# Supplementary Note: Substitutions in an Antibody Fv Directed at SepF

The target is the cell division protein SepF from Frankiaceae, possibly a single domain of it. The binder is an antibody Fv made of a VH and a VL chain. Structures and outcomes alike, whether gains, losses or no change, are computed rather than measured, and whether any design really binds is unknown. Numbering runs sequentially along each chain shown and follows no antibody scheme.

Target sequence: MSDDASPDEEALVFEVADYGDAHHAITAYRENGVVIVDYRAADEATQRRVADICTGASLARGFSPFRLATGVYFLTTGRFPTRTERQKFRD

Starting Fv: VH: QVQLKESGPGLVAPSQSLSITCTVSGFSLTSYAVNWVRQPPEKGLEWLGMIRSNGNTAYNSALKSRLSITKDNSKSQVFLKMNSLQTDDTARYYCAMSYSNTYFAYWGQGTLVTVSA VL: NIMMTQSPSSLAVSAGEKVTMSCKSSQSLSKNRNRNNYLAWYQQKPGQSPKLLIYWAKFRRSGVPDRFTGSGSGTDFTLTINSVQTEDLAVYYCHQFYNGHTFGGGTKLEIK

The predicted pose of the binder on its target:
Amino acid sequence: MSDDASPDEEALVFEVADYGDAHHAITAYRENGVVIVDYRAADEATQRRVADICTGASLARGFSPFRLATGVYFLTTGRFPTRTERQKFRD
Amino acid sequence: QVQLKESGPGLVAPSQSLSITCTVSGFSLTSYAVNWVRQPPEKGLEWLGMIRSNGNTAYNSALKSRLSITKDNSKSQVFLKMNSLQTDDTARYYCAMSYSNTYFAYWGQGTLVTVSA
Amino acid sequence: NIMMTQSPSSLAVSAGEKVTMSCKSSQSLSKNRNRNNYLAWYQQKPGQSPKLLIYWAKFRRSGVPDRFTGSGSGTDFTLTINSVQTEDLAVYYCHQFYNGHTFGGGTKLEIK
Repeated sequence: MSDDASPDEEALVFEVADYGDAHHAITAYRENGVVIVDYRAADEATQRRVADICTGASLARGFSPFRLATGVYFLTTGRFPTRTERQKFRD
Repeated sequence: QVQLKESGPGLVAPSQSLSITCTVSGFSLTSYAVNWVRQPPEKGLEWLGMIRSNGNTAYNSALKSRLSITKDNSKSQVFLKMNSLQTDDTARYYCAMSYSNTYFAYWGQGTLVTVSA
Repeated sequence: NIMMTQSPSSLAVSAGEKVTMSCKSSQSLSKNRNRNNYLAWYQQKPGQSPKLLIYWAKFRRSGVPDRFTGSGSGTDFTLTINSVQTEDLAVYYCHQFYNGHTFGGGTKLEIK
């Protein structure tokens, strides 16, 4: 499938530094069905907690997170990340 | 842990060029964008431009002809150059971190640049 | 080119009072499908750099007191401080990042 999704369909990106930001990202996930969680700027302990929270939230909805890059998760309720979404986080 | 720090010349004569360095830590310039914002004394904030993680730049259209933003990923440094300074370019110059074209999560302390004959 | 207008330009209130300030954009900051708004609010205390308060119009940045609330959508946005504290003395800026980056002119909050 091509990556011709319109810019209006791109998932919001949440820059997560701690648990409070993670909570907001999960709220957006519930509201929109998709979200990107970027926790690369958080310290190592926080990164582990955020990864666990994202995995748990995704599993509770019957899915697994897509890893767009180390420290970047795509949470979904069905659709795959677009090519544009994947390319924004390529090394 | 995330920090940005600007270093500039302080005083610059009219018609000369401004060079400011933003040194960052706690994040990688290959993962995040850095934005430049200025604030004249007692006035508001004006976005100047940015350099994205992939090196692409964008500039405020009103100032584009005078601006150049570059970076050195290995040194964690971003460079602002602004040509043909005038007295109304006197401002505090900030660098700020964002993911791509989004909100500015972290800001430096800013560096004051005074343009005076 | 998106224009951002803040009002009032300044106000003074007593500690404990509720403060509401407005930010209006010349075009919608909402994308049709996401319903999220490309707007942030910053606090700048005297002598300090700006600090992110609110992102995506409504989410409070971690560490920001819960008396700060962002609301609104489309072209009309509001920052509310439910019970102003003396340390809230600052200039508040809204910022659109829908297309390019534009700041509002700021609202200066003083405490009587």

In the starting model, VH covers one edge of the site. In CDR-H1, Ser31 hydrogen-bonds to target Arg40 and Tyr32 to target Asp38. In CDR-H3, Tyr99 lies against target Val13, Glu15, Lys88 and Phe89, while Tyr103 hydrogen-bonds to the backbone of Glu15. VL covers the rest. Its framework residue Tyr55 and its CDR-L2 residues Trp56 and Phe59 gather around target Phe14, and Arg61 forms a salt bridge with target Asp21. In CDR-L1, Arg33 pairs with target Glu9. The starting Fv is the first "current lead", and each mutant is compared with the lead of its moment.

## 1. VH Tyr32→Leu / VL Asn34→Ser

This mutant changes one residue in CDR-H1 and one in CDR-L1. It is predicted to impair binding, and the current lead stays. In the lead, Tyr32 hydrogen-bonds to target Asp38 and rests against Asp38 and Ala41, while Asn34 hydrogen-bonds to the backbone of target Asp8 and Glu10. Neither new side chain is placed reliably by the model. Leucine cannot form a side-chain hydrogen bond with Asp38, which may contribute, but the two effects cannot be separated.

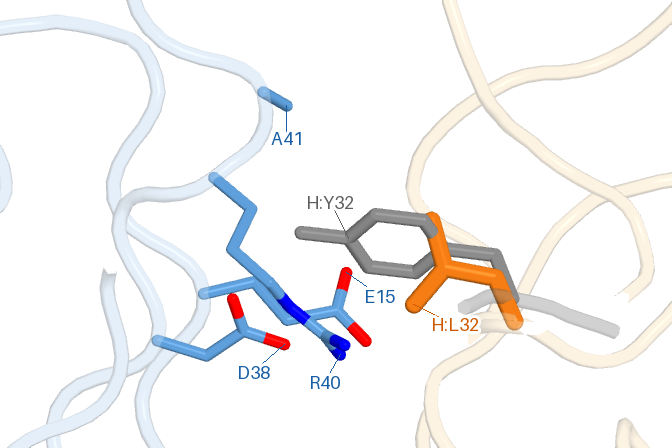
VH Tyr32→Leu, with the old side chain in gray, the new one in orange and target residues Glu15, Asp38, Arg40 and Ala41 in blue. Each close-up shows one of several predicted models, with close polar atoms joined by dashes; the description keeps to bonds found in a majority of the models.

## 2. VH Tyr99→Phe

The substitution sits in CDR-H3 and removes only a hydroxyl group. The mutant comes out ahead in the prediction and becomes the current lead. Phe99 keeps every contact of Tyr99: packing against target Val13, Glu15, Lys88 and Phe89, and a backbone hydrogen bond to Glu15. Elsewhere, VH Tyr32 loses its packing on target Ala41 and VH Thr102 its hydrogen bond to Glu15, so the gain does not come from added contacts. A less polar ring probably suits the hydrophobic surface of Val13 and Phe89.

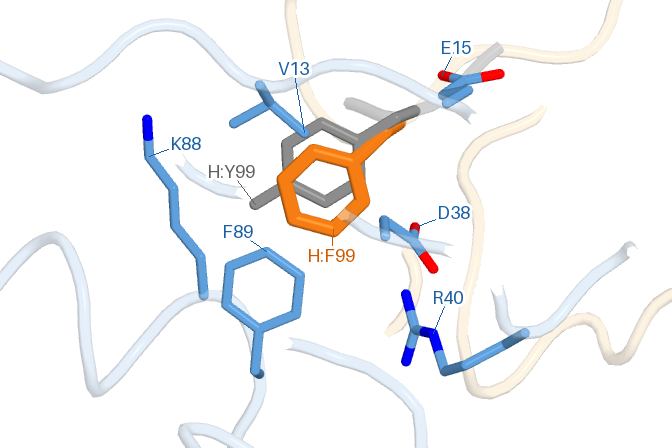
VH Tyr99→Phe beside target Val13, Glu15, Asp38, Arg40, Lys88 and Phe89.

## 3. VH Tyr32→Arg / VH Phe99→His

Both substitutions are in VH, in CDR-H1 and CDR-H3. The mutant comes out behind in the prediction, so the current lead is kept. Arg32 gains salt bridges with target Glu15 and Asp38 but lies close to target Arg40, which carries the same charge. His99 retains packing on target Val13 and Phe89 only, losing Glu15 and Lys88, and VH Ser31 loses a hydrogen bond to Arg40. Repulsion from Arg40 and a more polar ring at position 99 are both plausible causes, and the pair does not tell them apart.

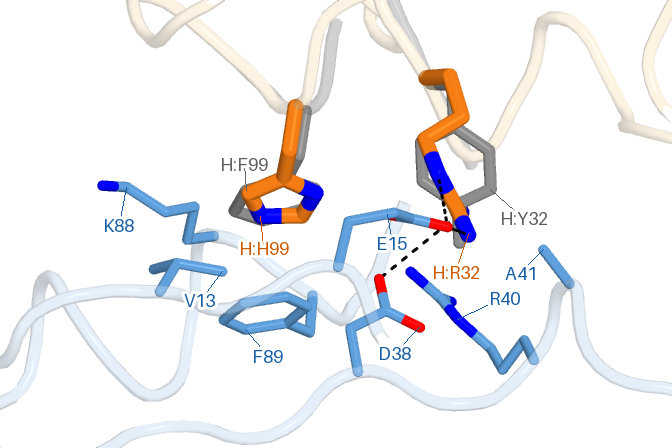
VH Tyr32→Arg and Phe99→His, with target Val13, Glu15, Asp38, Arg40, Ala41, Lys88 and Phe89.

## 4. VL Tyr55→Lys

This substitution replaces a framework tyrosine that lies next to CDR-L2. It is predicted to impair binding by a large margin, and the current lead is unchanged. Tyr55 packs against target Phe14 and hydrogen-bonds to target Asp21, whereas the model gives Lys55 no dependable position. The likely problem is a charged, flexible chain in place of an aromatic ring beside Phe14, even with the acidic Asp21 nearby.

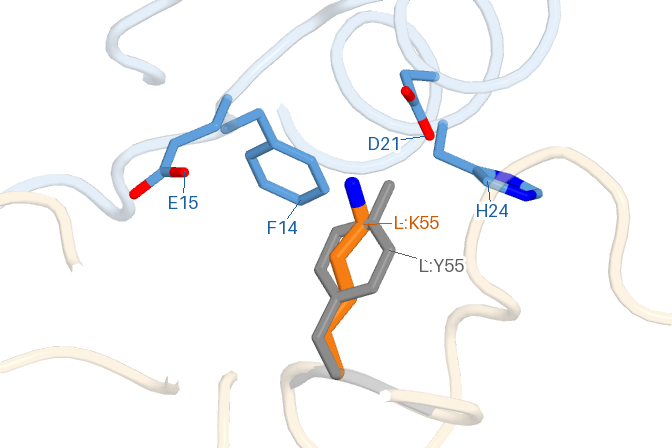
VL Tyr55→Lys laid onto the earlier design's pose, with target Phe14, Glu15, Asp21 and His24.

## 5. VH Ser31→Asn / VL Arg60→Gln

One substitution is in CDR-H1, the other in CDR-L2. Together they are predicted to improve binding, and this mutant becomes the current lead. Ser31 hydrogen-bonds to target Arg40; Asn31 does so through both its side chain and its backbone, and also packs against Arg40. At VL position 60 the contact is a backbone hydrogen bond to target His24, which survives the change. VL Asn36 loses a hydrogen bond to target Asn32. The larger polar side chain of Asn31 may help, though the contribution of Gln60 is not isolated.

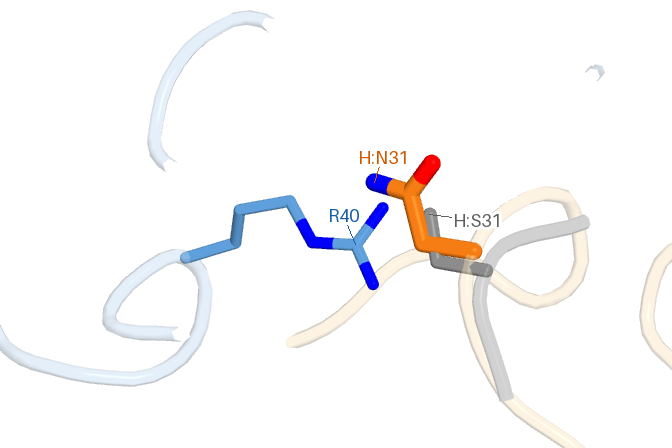
VH Ser31→Asn beside target Arg40.

## 6. VH Tyr32→Phe / VL Asn34→Phe

The mutant places a phenylalanine in CDR-H1 and another in CDR-L1. It comes out behind in the prediction, and the current lead stands. Phe32 packs against target Glu15, Asp38, Arg40 and Ala41, a wider set than Tyr32 has, but loses the hydrogen bond to Asp38. Asn34 gives up its hydrogen bonds to target Glu10 and Asn32, and Phe34 only packs against Asn32. Lost polar contacts on both chains may outweigh the added packing; neither substitution can be blamed alone.

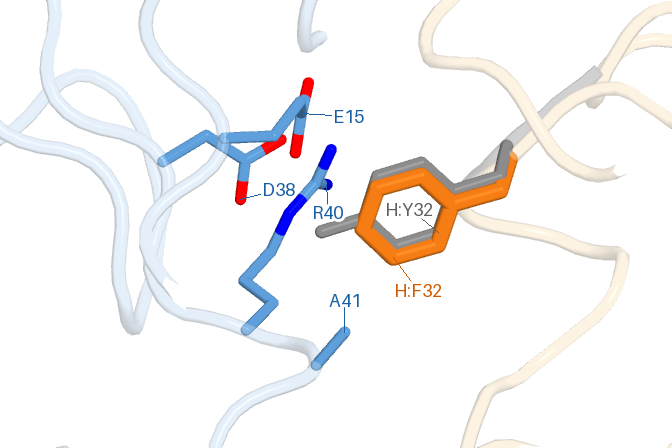
VH Tyr32→Phe with target Glu15, Asp38, Arg40 and Ala41.

## 7. VH Tyr32→Gly / VH Phe99→Tyr

Here CDR-H1 loses a side chain and CDR-H3 regains its original tyrosine. Predicted binding falls far below that of the current lead, which remains in place. Gly32 has no steady contact with the target. Tyr99 keeps contact only with Glu15, by packing and a backbone hydrogen bond, and no longer reaches target Val13, Lys88 or Phe89. The whole pose shifts, and VL Arg61 loses its salt bridge with target Asp21. Glycine has no side chain to replace what Tyr32 provides, a likely factor, but the shift blurs any finer reading.

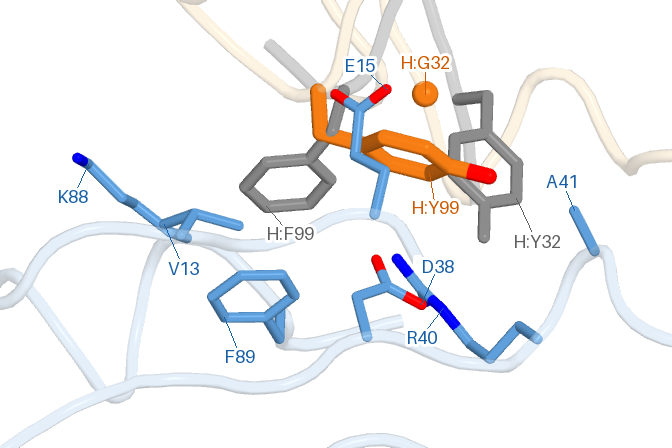
VH Tyr32→Gly and Phe99→Tyr, with target Val13, Glu15, Asp38, Arg40, Ala41, Lys88 and Phe89.

## 8. VH Asn31→Leu / VL Asn36→Ser

These substitutions fall in CDR-H1 and CDR-L1. The mutant is predicted to impair binding, leaving the current lead as it was. Leu31 still packs against target Arg40 but makes neither of the hydrogen bonds that Asn31 has there. Ser36 still touches target Leu12 but loses the side-chain hydrogen bond to the backbone of target Glu10. Both sites keep packing and lose polar contacts, which probably explains the drop, in unknown shares.

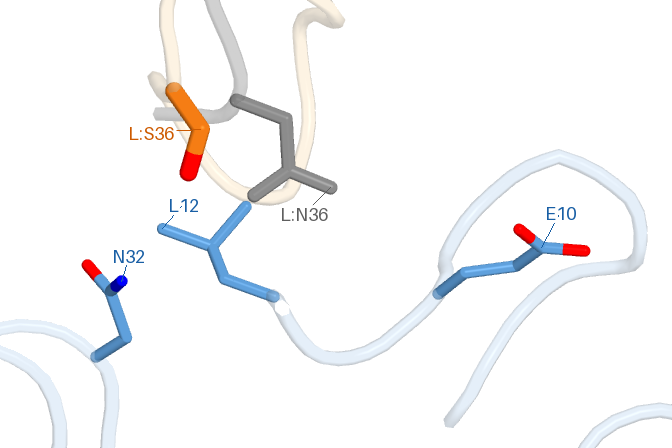
VL Asn36→Ser with target Glu10, Leu12 and Asn32.

## 9. VH Tyr32→Lys / VH Ala105→Gly

The mutant changes CDR-H1 and the later part of CDR-H3. It comes out far behind in the prediction, and the current lead is retained. Lys32 forms salt bridges with target Glu15 and Asp38, yet sits near the like-charged Arg40. Ala105 makes only marginal contact with Glu15, and Gly105 makes none that lasts. VL Arg61 also loses its salt bridge with target Asp21. Repulsion from Arg40 may offset the new salt bridges, although Gly105 could also play a part.

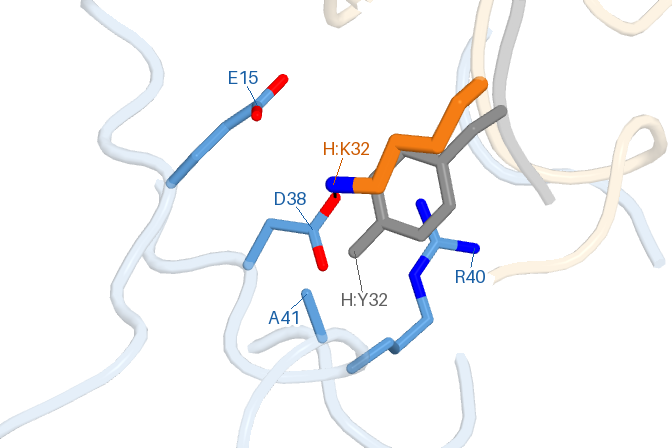
VH Tyr32→Lys beside target Glu15, Asp38, Arg40 and Ala41.

## 10. VH Tyr103→Leu

This single substitution is in CDR-H3. It is predicted to impair binding, and the current lead holds. Tyr103 packs against target Glu15 and hydrogen-bonds to its backbone; Leu103 has no steady contact with the target. The VL Arg61 salt bridge with target Asp21 disappears as well. Leucine lacks the hydroxyl needed for that hydrogen bond, a probable reason for the loss.

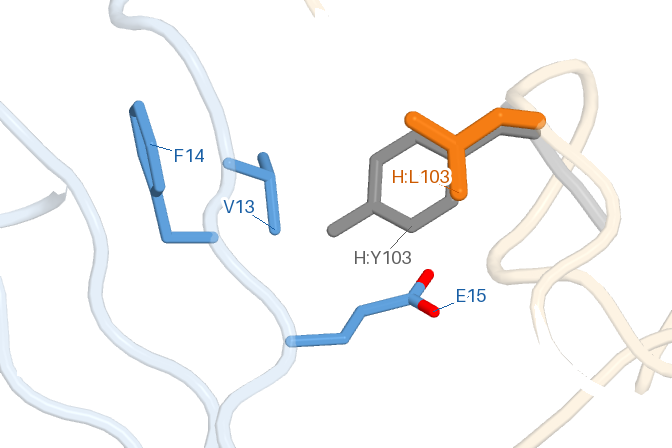
VH Tyr103→Leu with target Val13, Phe14 and Glu15.

## 11. VH Tyr32→Ser / VL Phe59→Trp

One substitution shrinks a CDR-H1 side chain and the other enlarges a CDR-L2 ring. The predicted loss is large, and the current lead continues. Tyr32 contacts target Asp38 and Ala41, and Phe59 packs against target Phe14, His24, Thr27 and Ala28. The model places neither Ser32 nor Trp59 with confidence, so the contacts cannot explain the result. Serine is too small to replace the tyrosine ring, and tryptophan may be too bulky for its site, but these remain guesses.

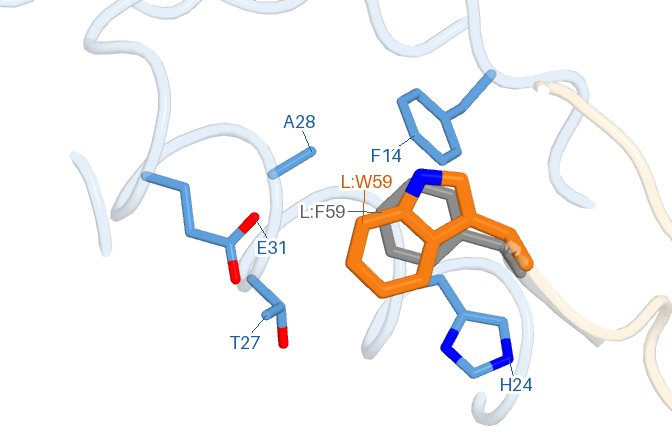
VL Phe59→Trp with target Phe14, His24, Thr27, Ala28 and Glu31.

## 12. VH Phe99→Arg / VL Arg61→Tyr

The mutant adds a positive charge in CDR-H3 and removes one from CDR-L2. It comes out far behind in the prediction, and the current lead is kept. Phe99 packs against target Val13, Glu15, Lys88 and Phe89. Arg61 hydrogen-bonds to the backbone of Glu15 and forms a salt bridge with Asp21. Neither replacement has a reliable modelled position. An arginine near Lys88 and a missing charge near Asp21 are both unfavorable on charge grounds, but the pair does not divide the blame.

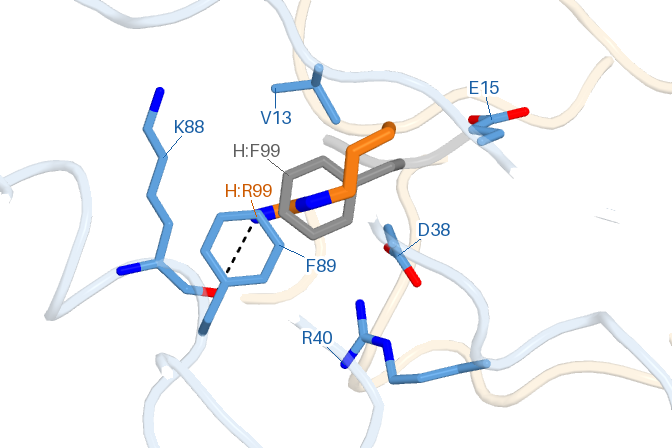
VH Phe99→Arg with target Val13, Glu15, Asp38, Arg40, Lys88 and Phe89.

## 13. VL Tyr55→Phe

At the framework position beside CDR-L2, this substitution removes one hydroxyl group. The mutant is predicted to impair binding, and the current lead is unchanged. Phe55 still packs against target Phe14 but no longer hydrogen-bonds to target Asp21. That lost bond is the only contact change seen, which does not prove that it causes the drop.

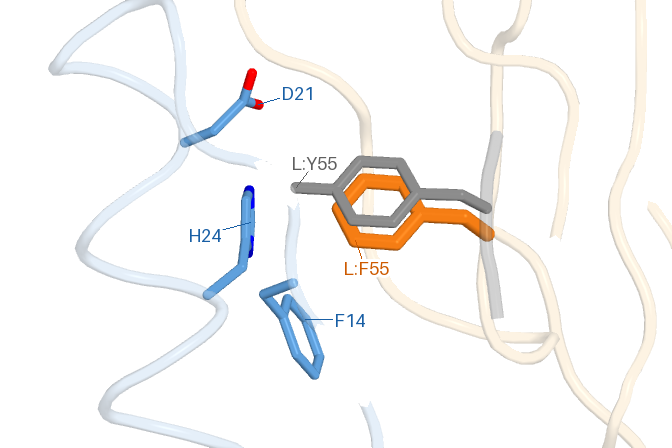
VL Tyr55→Phe beside target Phe14, Asp21 and His24.

## 14. VH Tyr103→Phe / VL Arg33→Thr

The two substitutions are in CDR-H3 and CDR-L1. The mutant comes out behind in the prediction, so the current lead remains. Phe103 loses the hydrogen bond to the backbone of target Glu15 and only grazes Val13 and Glu15. Thr33 loses the salt bridge with target Glu9 and has no steady contact. VL Arg61 also loses its salt bridge with Asp21. Like Leu103, Phe103 has no hydroxyl, which may matter here, but the share due to Thr33 is unknown.

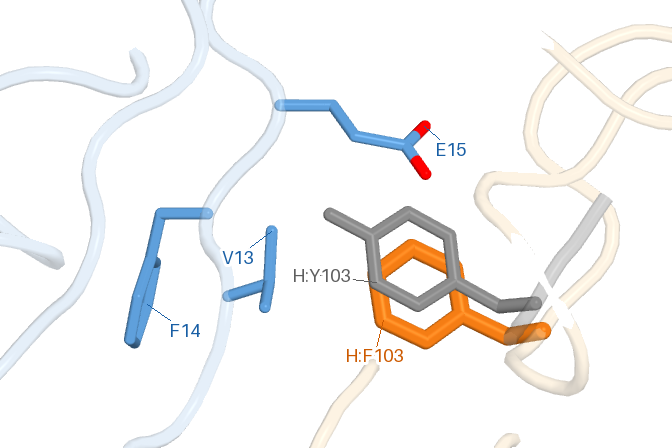
VH Tyr103→Phe with target Val13, Phe14 and Glu15.

## 15. VL Arg61→Tyr

This is the CDR-L2 substitution of trial 12, now on its own. Predicted binding drops by a large margin, and the current lead stays. Arg61 has a salt bridge with target Asp21 and a hydrogen bond to the backbone of Glu15; Tyr61 makes only slight contact with Asp21. VL Asn36 gains a hydrogen bond to target Asn32, while VL Tyr55 loses its own to Asp21. Losing a positive charge beside an acidic residue is the likely cause. The substitution is therefore damaging by itself, while the effect of Arg99 in trial 12 remains unisolated.

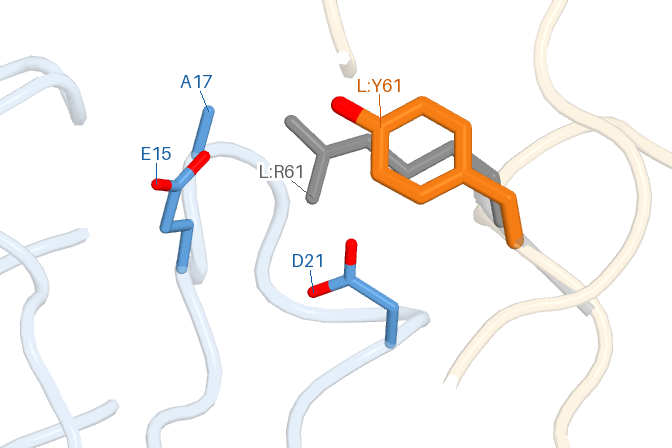
VL Arg61→Tyr with target Glu15, Ala17 and Asp21.

## 16. VL Arg33→Lys / VL Tyr55→Ile

Both substitutions are in VL, one in CDR-L1 and one at the framework position beside CDR-L2. The mutant is predicted to improve binding by a large margin and becomes the current lead. Lys33 loses the salt bridge with target Glu9 and has no steady contact. Ile55 keeps its packing on target Phe14 but not the hydrogen bond to Asp21. Elsewhere, VL Arg61 adds a salt bridge with Glu15, VL Tyr38 a hydrogen bond to Glu10, and VL Ser62 packing on Asp21, while VL Phe59 loses His24. These gains may contribute, but the contacts do not show why Ile55 fares well where Phe55 does not, and the pair is not separated.

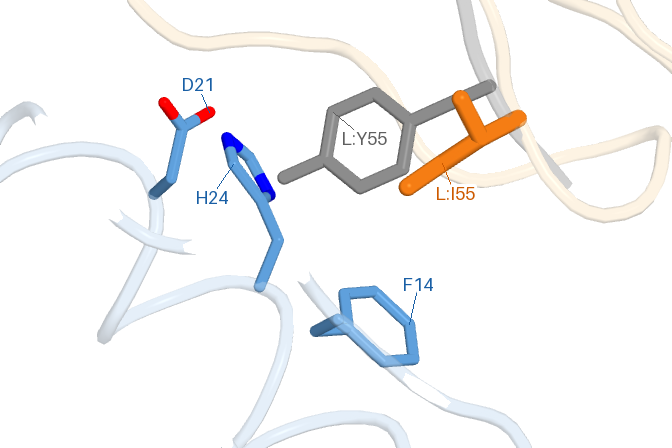
VL Tyr55→Ile with target Phe14, Asp21 and His24.

## The overall best design

The mutant from trial 16 is the overall best, and its predicted binding is far better than that of the starting Fv. It carries VH Ser31→Asn and Tyr99→Phe, with VL Arg33→Lys, Tyr55→Ile and Arg60→Gln.

Final Fv: VH: QVQLKESGPGLVAPSQSLSITCTVSGFSLTNYAVNWVRQPPEKGLEWLGMIRSNGNTAYNSALKSRLSITKDNSKSQVFLKMNSLQTDDTARYYCAMSFSNTYFAYWGQGTLVTVSA VL: NIMMTQSPSSLAVSAGEKVTMSCKSSQSLSKNKNRNNYLAWYQQKPGQSPKLLIIWAKFQRSGVPDRFTGSGSGTDFTLTINSVQTEDLAVYYCHQFYNGHTFGGGTKLEIK

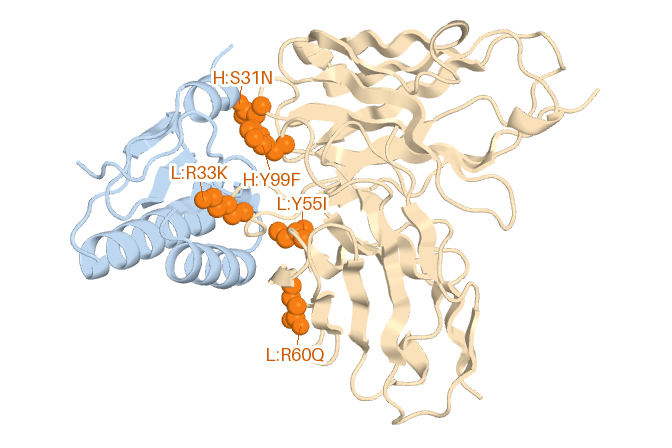
The whole final complex, with the target in pale blue, the binder in pale orange and the side chains that differ from the start as orange spheres.

## What this target wants from a binder

The predictions favor a mostly hydrophobic contact framed by well-placed polar groups. Around target Val13 and Phe89, VH position 99 favors phenylalanine: the tyrosine comparison is clean, while histidine and arginine are tested only in pairs. VH position 103 favors tyrosine, whose side chain reaches the Glu15 backbone; leucine alone loses out, as does phenylalanine in a pair.

VH position 32 favors tyrosine, which combines an aromatic ring with a hydrogen bond to Asp38. Six replacements all fare worse, though each comes with a second substitution. Arginine and lysine gain salt bridges there, yet sit close to Arg40. At VH position 31, asparagine looks better suited to Arg40 than leucine, again on paired evidence.

On VL, Arg61 is the clearest requirement: a positive charge facing Asp21, whose loss alone is costly. Position 55, against Phe14, tolerates no lysine; isoleucine appears in the best pair, while phenylalanine falls short for reasons the contacts leave open. Phe59 is best left alone, since its one replacement, in a pair, does badly. The salt bridge from position 33 to Glu9 seems dispensable, as the best design lacks it.

The predictions therefore advise against placing positive charge near Arg40 or Lys88, removing it near Asp21, or trading a working hydrogen bond for packing alone without testing the change by itself.